# Designing a minibinder against Acinetobacter lysozyme

The target was lysozyme from Acinetobacter: MYLKYMVSDLKKFEAAVNKVTVALNQNQFDALVSLTYNIGTGAFSDSTLLKKLNSGDYKGAAVQFDVWVKAGGKRMQGLVNRRALERKLFEKAV

The starting binder was: SEEEDNELRLALRIMMIMDDEMLRRFRRLRRDLKRVFKEEDSEESSSKLMSLLRKIFRDSDIIKIFSKMDYKVLKRIMKLVVGVYADDLDDE

Folding the sequences together gives this model.
Amino acid sequence: MYLKYMVSDLKKFEAAVNKVTVALNQNQFDALVSLTYNIGTGAFSDSTLLKKLNSGDYKGAAVQFDVWVKAGGKRMQGLVNRRALERKLFEKAV
Amino acid sequence: SEEEDNELRLALRIMMIMDDEMLRRFRRLRRDLKRVFKEEDSEESSSKLMSLLRKIFRDSDIIKIFSKMDYKVLKRIMKLVVGVYADDLDDE
């Protein structure tokens, strides 16, 4: 029910996450889409997170959520907290 | 649980739809939200929560989702969202 009223067009971000070469469950997929929406598809595609994930290092990928915490070069506590929530969702699958 | 997973998903989706104006209104009304969270669950507290959410999100389609949700579920989801911004908003 909730998914019907999501952010208007997530197709671009979902496509970027679909390029992951290892198995993702729905929690992992949704956490990655949320991160990618926030940081951008270019940043995700070049990320250490993606490299670790594609090598099968799910724990290492989970840690990499915590590095995306800056806006305008400044650490933002709201981003720290968003990453923690996204990581929590990602880890519920493992 | 599957229910907890869905609540996390919706909290993240709410944060994705919040533009700068919604976030400003959310920050302004955060204390009112926290006050409602402390009230006993009732039709009155549910109406207060919905009034605050309409002020934040205005005519967004997500208001339709909120109005159909069980109040306890909506309250838990909004507590997660408030919690994300708690440190940024404690400076008052």

All structures and outcomes described here came from computational prediction and may not reflect real binding.

## Binder helix 5 and the start of the chain

The first design made the mutation Val82Gln in binder helix 5, where the valine had no lasting contact with the target. Carrying Val82Gln, the predicted complex appeared about as stable as that of the starting design, which remained the current lead. The glutamine made no steady contact either, which probably explains why a polar side chain was tolerated.

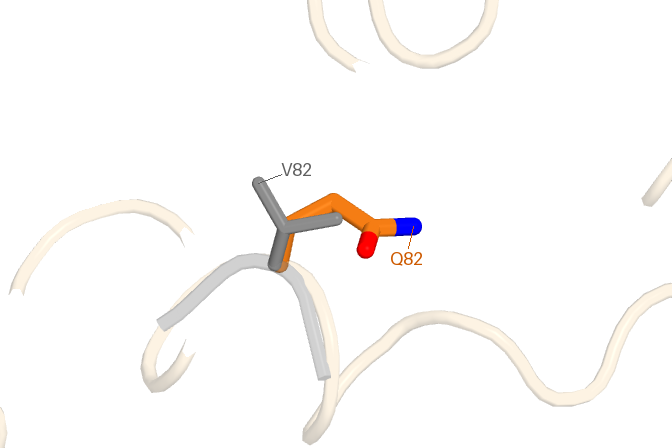
Val82Gln, with the old side chain in gray and the new in orange; target residues, blue in the close-ups, are too distant to be drawn here. Each close-up shows one of several predicted models, with close polar atoms joined by dashes; the text follows the consensus of the predictions, so the two can differ.

Next came Ser1Gln, at a binder residue that only grazed the target's Lys92. The predicted effect was a looser hold on the target. Gln1 found no steady partner, and binder Arg9 and Leu10 lost their packing against target Asp30 and Tyr2, respectively. The mutation may have shifted how helix 1 sat.

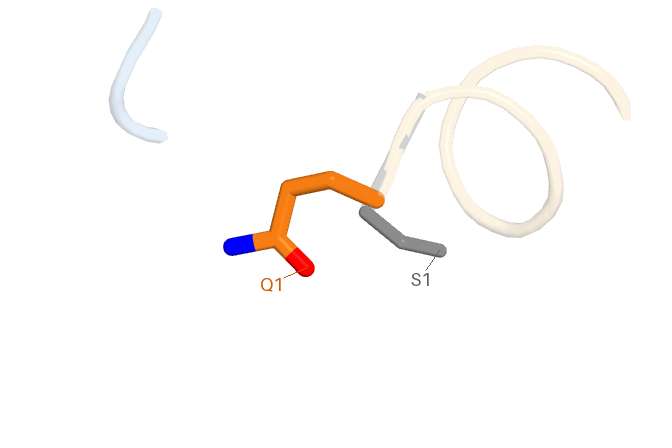
Ser1Gln, with no target residue near enough to be drawn.

Binder Asn6, in helix 1, brushed the target's Tyr2. With Asn6Ala, the modelled association deteriorated sharply. The alanine had no stable contact, and binder Leu10, Arg13 and Met15 came away from target Tyr2, Met6 and Arg82, respectively. Alanine generally suits a helix, and the asparagine's faint contact does not explain so large a loss.

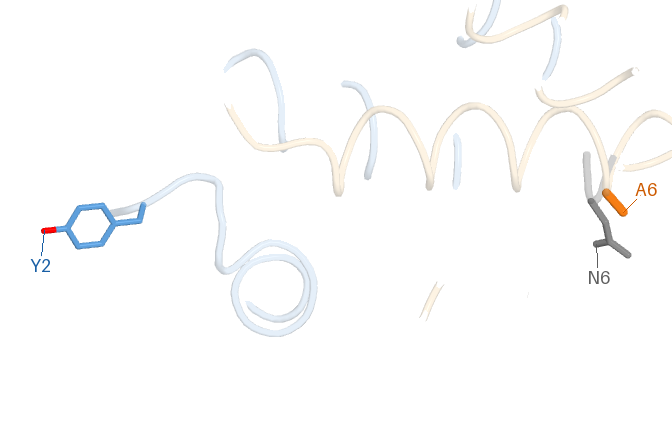
Val84 in binder helix 5 is not shown in this close-up of Asn6Ala and target Tyr2.

Val84Phe changed a binder residue that nestled against target Asn81, Arg82 and Leu85 and made a backbone hydrogen bond to Asn81. Predicted binding was severely impaired. No reliable bound arrangement emerged, so the new contacts could not be read. Plausibly, an aromatic ring was too bulky for a site that held the compact valine.

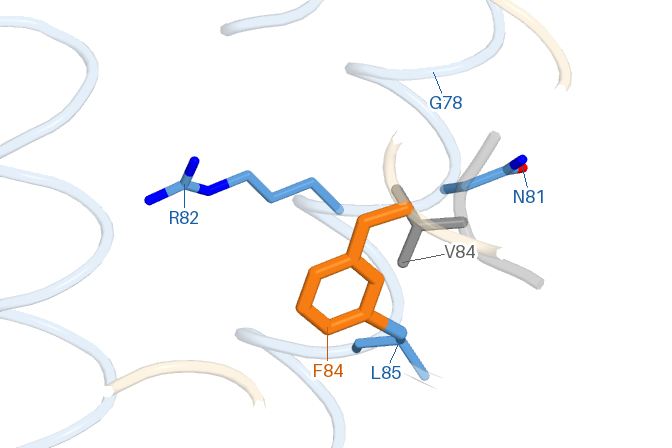
Val84Phe with target Gly78, Asn81, Arg82 and Leu85.

## The loop at binder position 69

Met69Val shortened a binder loop residue that rested on the target's Tyr2. The variant's predicted interaction kept roughly the strength of the current lead, which stayed in place. Val69 had no steady contact, and binder Arg9 and Leu10 lost their packing with target Asp30 and Tyr2. The same losses had accompanied Ser1Gln, so they were probably not enough to explain that earlier result.

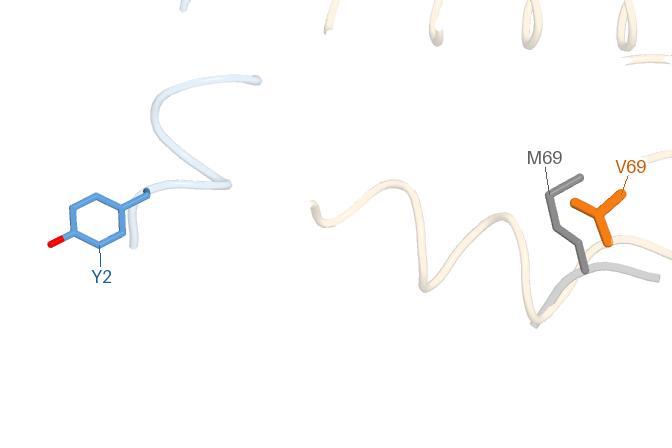
Met69Val beside target Tyr2.

Met69Ile replaced the same methionine, and the complex again appeared about as stable in the prediction, leaving the lead unchanged. Ile69 also failed to reach target Tyr2. Binder Leu10 moved from Tyr2 to the target's Leu3, while binder Arg13 left target Met6. Together, the two substitutions suggested that the methionine's contact was dispensable.

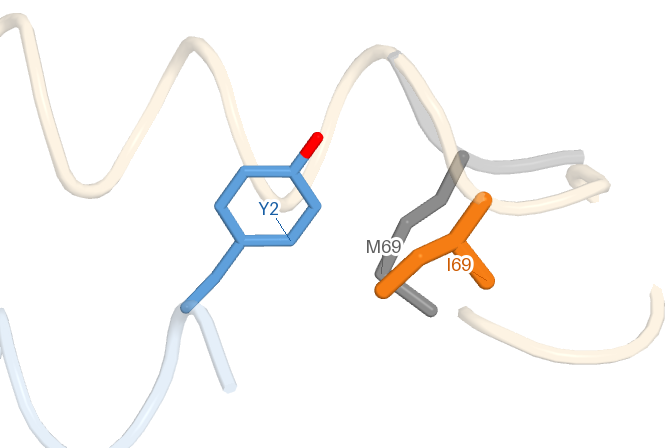
Met69Ile beside target Tyr2.

## Binder helices 1 and 4 and their surroundings

Leu8Ile/Leu23Met paired a mutation in binder helix 1 with one in helix 2. Leu8 lay against target Lys88, Leu89 and Lys92, whereas Leu23 had no regular contact. The predicted hold became tighter, and this design became the current lead. Ile8 kept Lys88 and Leu89 but exchanged Lys92 for the target's Leu85; Met23 stayed off the interface. The branched isoleucine may have fitted this leucine patch better, although neither mutation was tested alone.

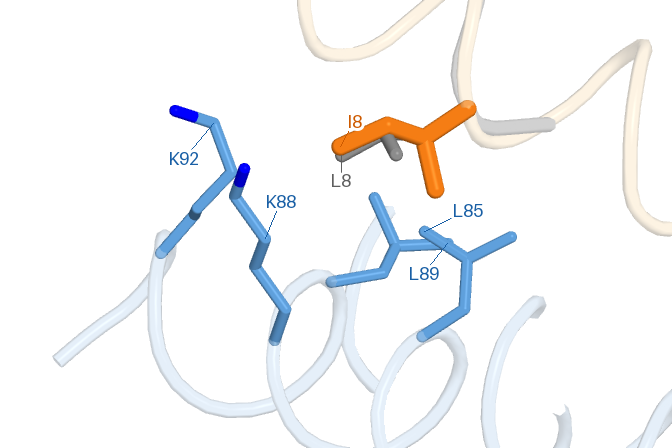
Leu8Ile with target Leu85, Lys88, Leu89 and Lys92.

Glu4Lys reversed the charge of a binder residue that formed salt bridges with target Lys88 and Lys92 and also leaned on Lys92. The association seemed to deteriorate greatly in the model. The salt bridges were gone, and the new lysine put a positive charge close to Lys92. Attraction had most likely given way to repulsion.

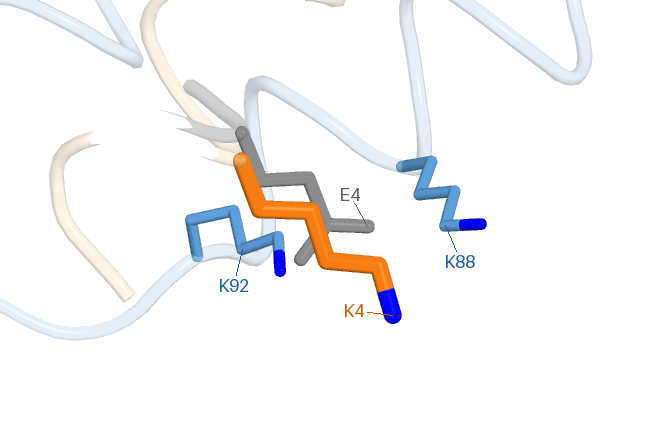
Glu4Lys with target Lys88 and Lys92.

In binder helix 4, Ile65 touched the target's Tyr2 and Tyr5. Under Ile65Gln, predicted binding improved, and the mutation joined Leu8Ile/Leu23Met in the current lead. Gln65 lay along target Tyr2, Leu3 and Met6. Binder Ile8 gained target Lys92, Met16 gained target Val7, and Arg13 traded target Leu10 for Lys4. Glutamine can pack through its methylene groups while its amide remains near water, which may have let the target's N-terminal segment settle more closely.

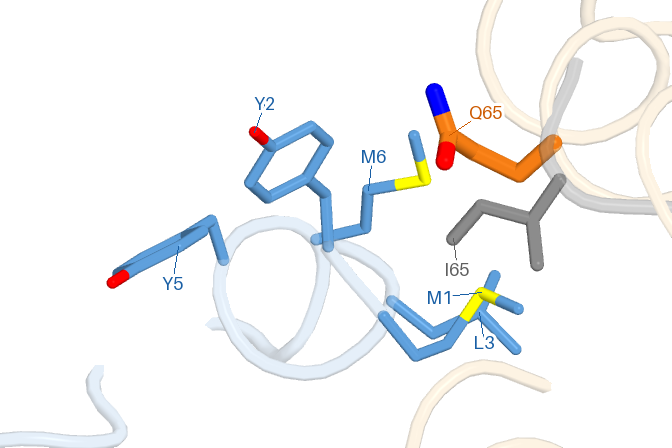
Ile65Gln with target Met1, Tyr2, Leu3, Tyr5 and Met6.

Ile17Val/Arg76Lys made two conservative changes to the binder. Ile17 sat against target Leu3, Met6 and Val7, while Arg76 had no steady partner on the target. The predicted interaction lost strength against the current lead. Val17 only skimmed Met6, and Lys76 remained out of contact. Binder Arg13, Met16 and Phe66 also lost target Lys4, Val7 and Leu3, respectively. Removing a methyl group from this hydrophobic cluster was the likelier cause, though it was not isolated.

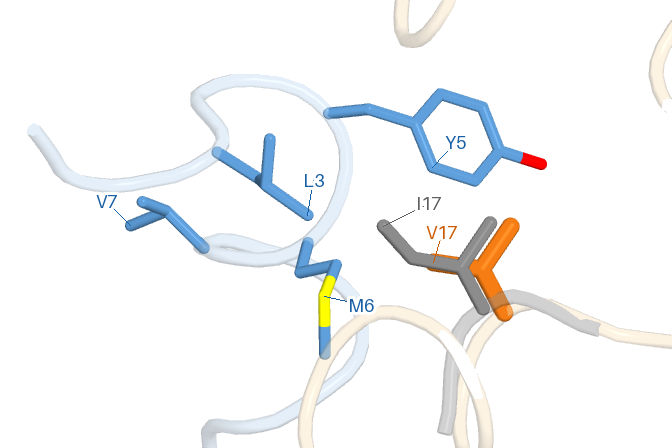
Ile17Val with target Leu3, Tyr5, Met6 and Val7.

## The middle of binder helix 1 and outlying positions

Binder Met15 lay alongside the target's Arg82, and binder Glu43 had no lasting target contact. Carrying Met15Asp/Glu43Lys, the modelled complex appeared far less stable than the current lead. Asp15 kept the contact with Arg82 and added a salt bridge, while Lys43 found no partner. Binder Met16, Leu80 and Gly83 gained contacts, but Ile8 lost target Leu89 and Lys92, and Arg13 lost target Lys4. The salt bridge may not have repaid the cost of pulling aspartate from water, although Glu43Lys could also have contributed.

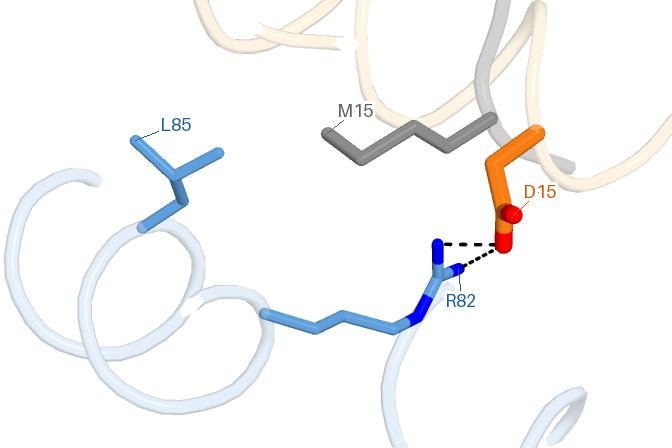
Met15Asp with target Arg82 and Leu85.

Arg9Asn/Arg13Phe replaced the binder arginines that formed salt bridges with target Asp30. Arg9 also hydrogen bonded to target Asn27, and Arg13 touched target Lys4. The predicted hold was much looser. Asn9 hydrogen bonded to Asp30 and Phe13 stayed against Lys4, but the salt bridges and the Arg9 bond to Asn27 vanished. Binder Glu4 and Ile8 also lost packing with target Lys92. Neutral side chains were probably poor partners for Asp30, though the two effects could not be separated.

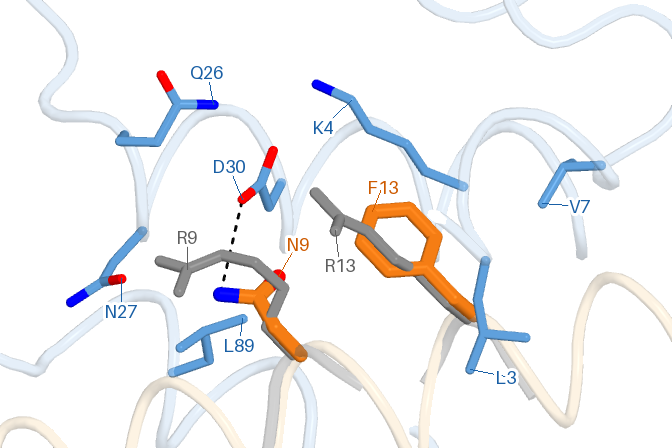
Arg9Asn/Arg13Phe with nearby target residues, including Lys4, Asn27 and Asp30.

Arg27, in binder helix 2, had no steady contact with the target. With Arg27Asp, the computed association deteriorated markedly. Asp27 was likewise out of contact, yet binder Ile8 lost target Lys92, Met16 lost target Val7, and Arg13 moved from target Lys4 to Met6. Local contacts did not explain this. The charge reversal, or aspartate's low helix propensity, may have disturbed the binder's own fold.

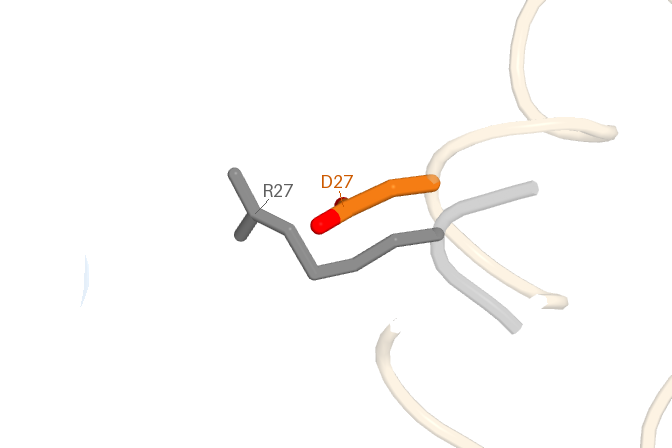
Arg27Asp, with no target residue close enough to appear.

Leu12Val shortened a binder side chain that reached target Ser34, Leu85 and Glu86. Predicted binding was strongly impaired. Val12 touched Leu85 and Leu89 but no longer Ser34 or Glu86. Binder Met15 gained target Leu85, while Asp5 lost its hydrogen bond to target Asn27, and Glu4 and Arg13 lost some packing. Leucine's length was apparently needed to span the two target helices.

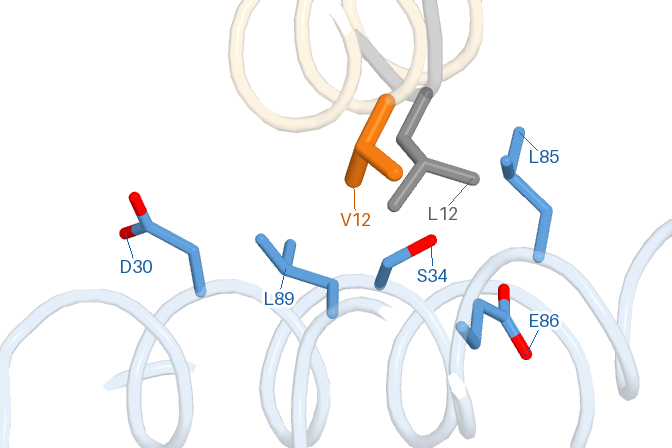
Leu12Val with target Asp30, Ser34, Leu85, Glu86 and Leu89.

Met15Asp/Val82Gln again changed the binder methionine beside target Arg82, this time together with the non-contacting Val82. The variant's predicted interaction was far weaker than that of the current lead. Asp15 again formed the salt bridge, Gln82 stayed clear of the target, and binder Ile8, Arg13 and Met16 lost contacts. Because Val82Gln alone had been neutral in the starting design, Met15Asp was the probable cause. An added salt bridge need not be worth more than the nonpolar side chain it replaces.

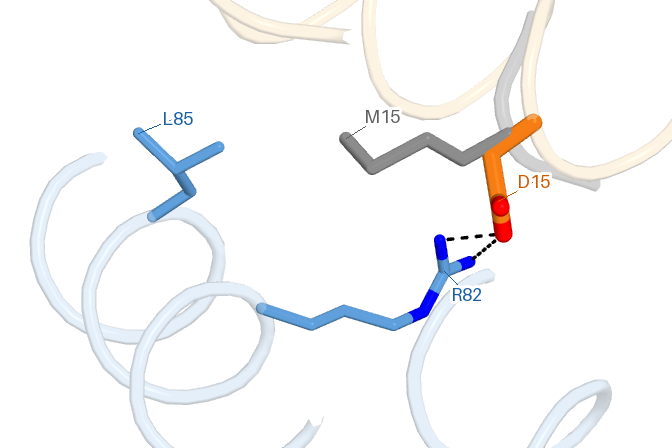
Met15Asp with the target's Arg82 and Leu85.

## The target's N-terminus and the rim of the interface

In the current lead, binder Met69 touched the target's Met1, and binder Asp20 had no regular contact. Carrying Asp20Ile/Met69Ile, the complex was predicted to be about as stable, and neither mutation was kept. Ile69 maintained the contact with Met1, while Ile20 made none. This agreed with the earlier tolerance at position 69.

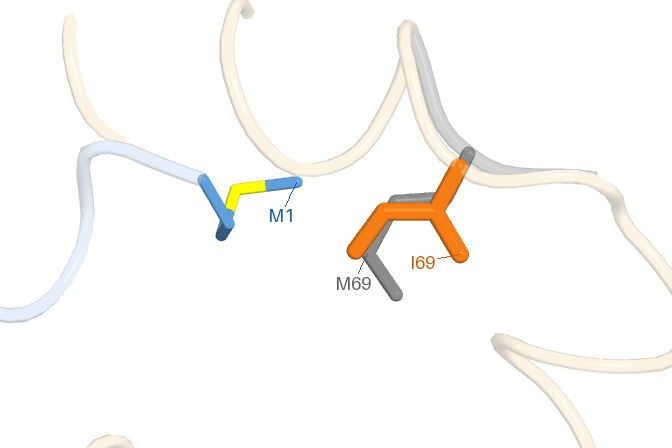
Met69Ile beside target Met1.

Ile62Val trimmed a residue of binder helix 4 that rested against target Met6. The predicted hold loosened. Val62 still touched Met6, but binder Ile17 lost target Leu3. The missing methyl group may have helped support the hydrophobic cluster around the target's N-terminal helix.

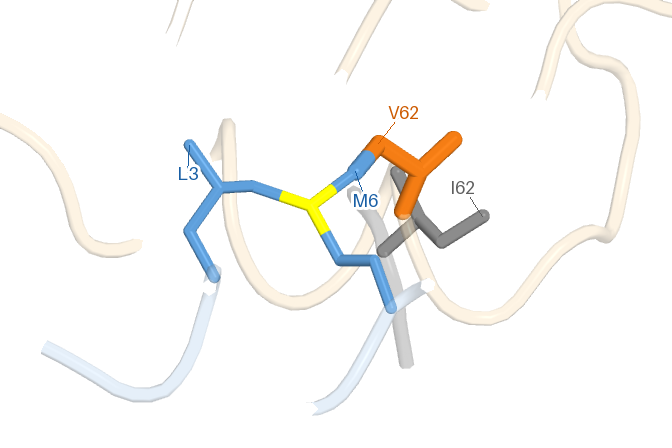
Ile62Val with target Leu3 and Met6.

Binder Leu10 contacted target Met1, and binder Asp87 contacted target Gln77. With Leu10Phe/Asp87Asn, the modelled association weakened. Asn87 stayed against Gln77, but Phe10 had no steady partner. Binder Met16 and Ile17 lost target Val7, and Arg13 lost target Lys4. The ring may have fitted poorly beside the target's N-terminus, but the lost charge at position 87 could also have mattered.

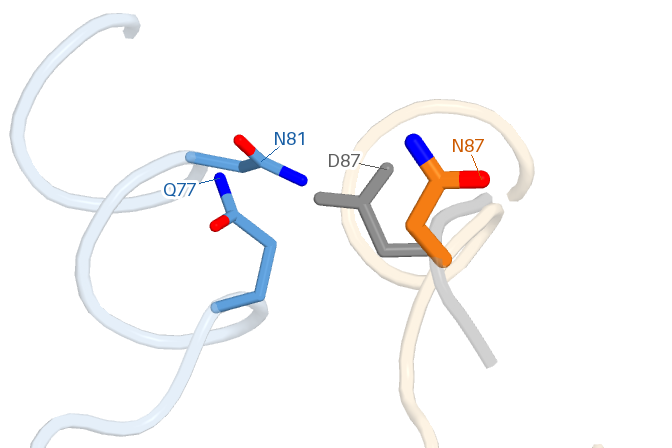
Asp87Asn with target Gln77 and Asn81.

Ser1Ala/Glu4Ala changed the binder serine that brushed target Lys92 and the glutamate that formed salt bridges with Lys88 and Lys92. Predicted binding was heavily impaired. Ala1 only grazed target Asn27, Ala4 had no steady contact, and binder Ile8, Arg13 and Met16 lost packing. Like Glu4Lys, this pointed to a need for negative charge at position 4, though Ser1Ala may have shared responsibility.

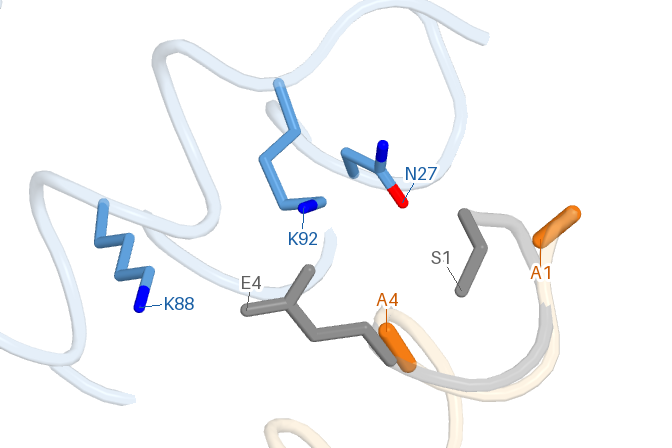
Ser1Ala/Glu4Ala with target Asn27, Lys88 and Lys92.

## The interface as a whole

The best design carried Leu8Ile/Leu23Met/Ile65Gln. It was predicted to bind far better than the starting design, with a confidently modelled interface.

Its sequence was: SEEEDNEIRLALRIMMIMDDEMMRRFRRLRRDLKRVFKEEDSEESSSKLMSLLRKIFRDSDIIKQFSKMDYKVLKRIMKLVVGVYADDLDDE

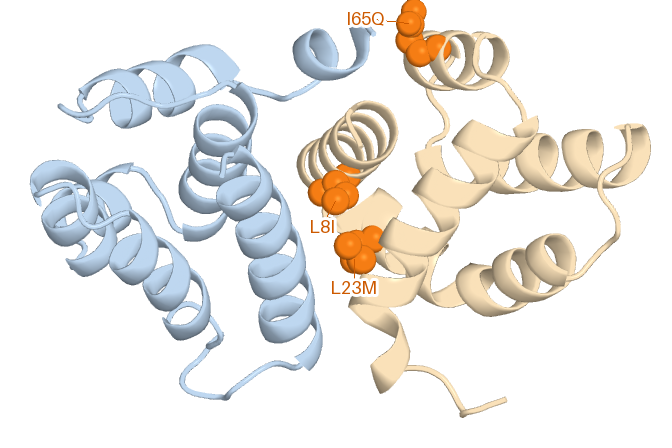
The final complex, with the target in pale blue, the binder in pale orange and the side chains that differ from the start as orange spheres.

The predictions favored a binder whose helix 1 matched the target's charges: acidic Glu4 facing Lys88 and Lys92, and basic Arg9 and Arg13 facing Asp30. Binder Asp5, never varied, also engaged target Asn27 and Lys92.

They also favored nonpolar side chains of particular sizes. Binder Ile8 met the target's Leu85 and Leu89, Leu12 spanned target Ser34 and Glu86, Met15 lay along target Arg82, and the compact Val84 fitted beside target Asn81. The target's N-terminal segment was best served by the binder's full-length Ile17 and Ile62 together with Gln65, while the unvaried Met16 reached target Val7 and Tyr37. Binder positions 20, 69 and 82 tolerated the substitutions tried.

The predictions argued against removing the complementary charges, shortening the leucine and isoleucines at binder positions 12, 17 and 62, placing an aromatic ring at 84, or putting aspartate at 15. They also favored keeping binder Ser1, Asn6 and Arg27, where mutations were costly despite little or no direct contact with the target.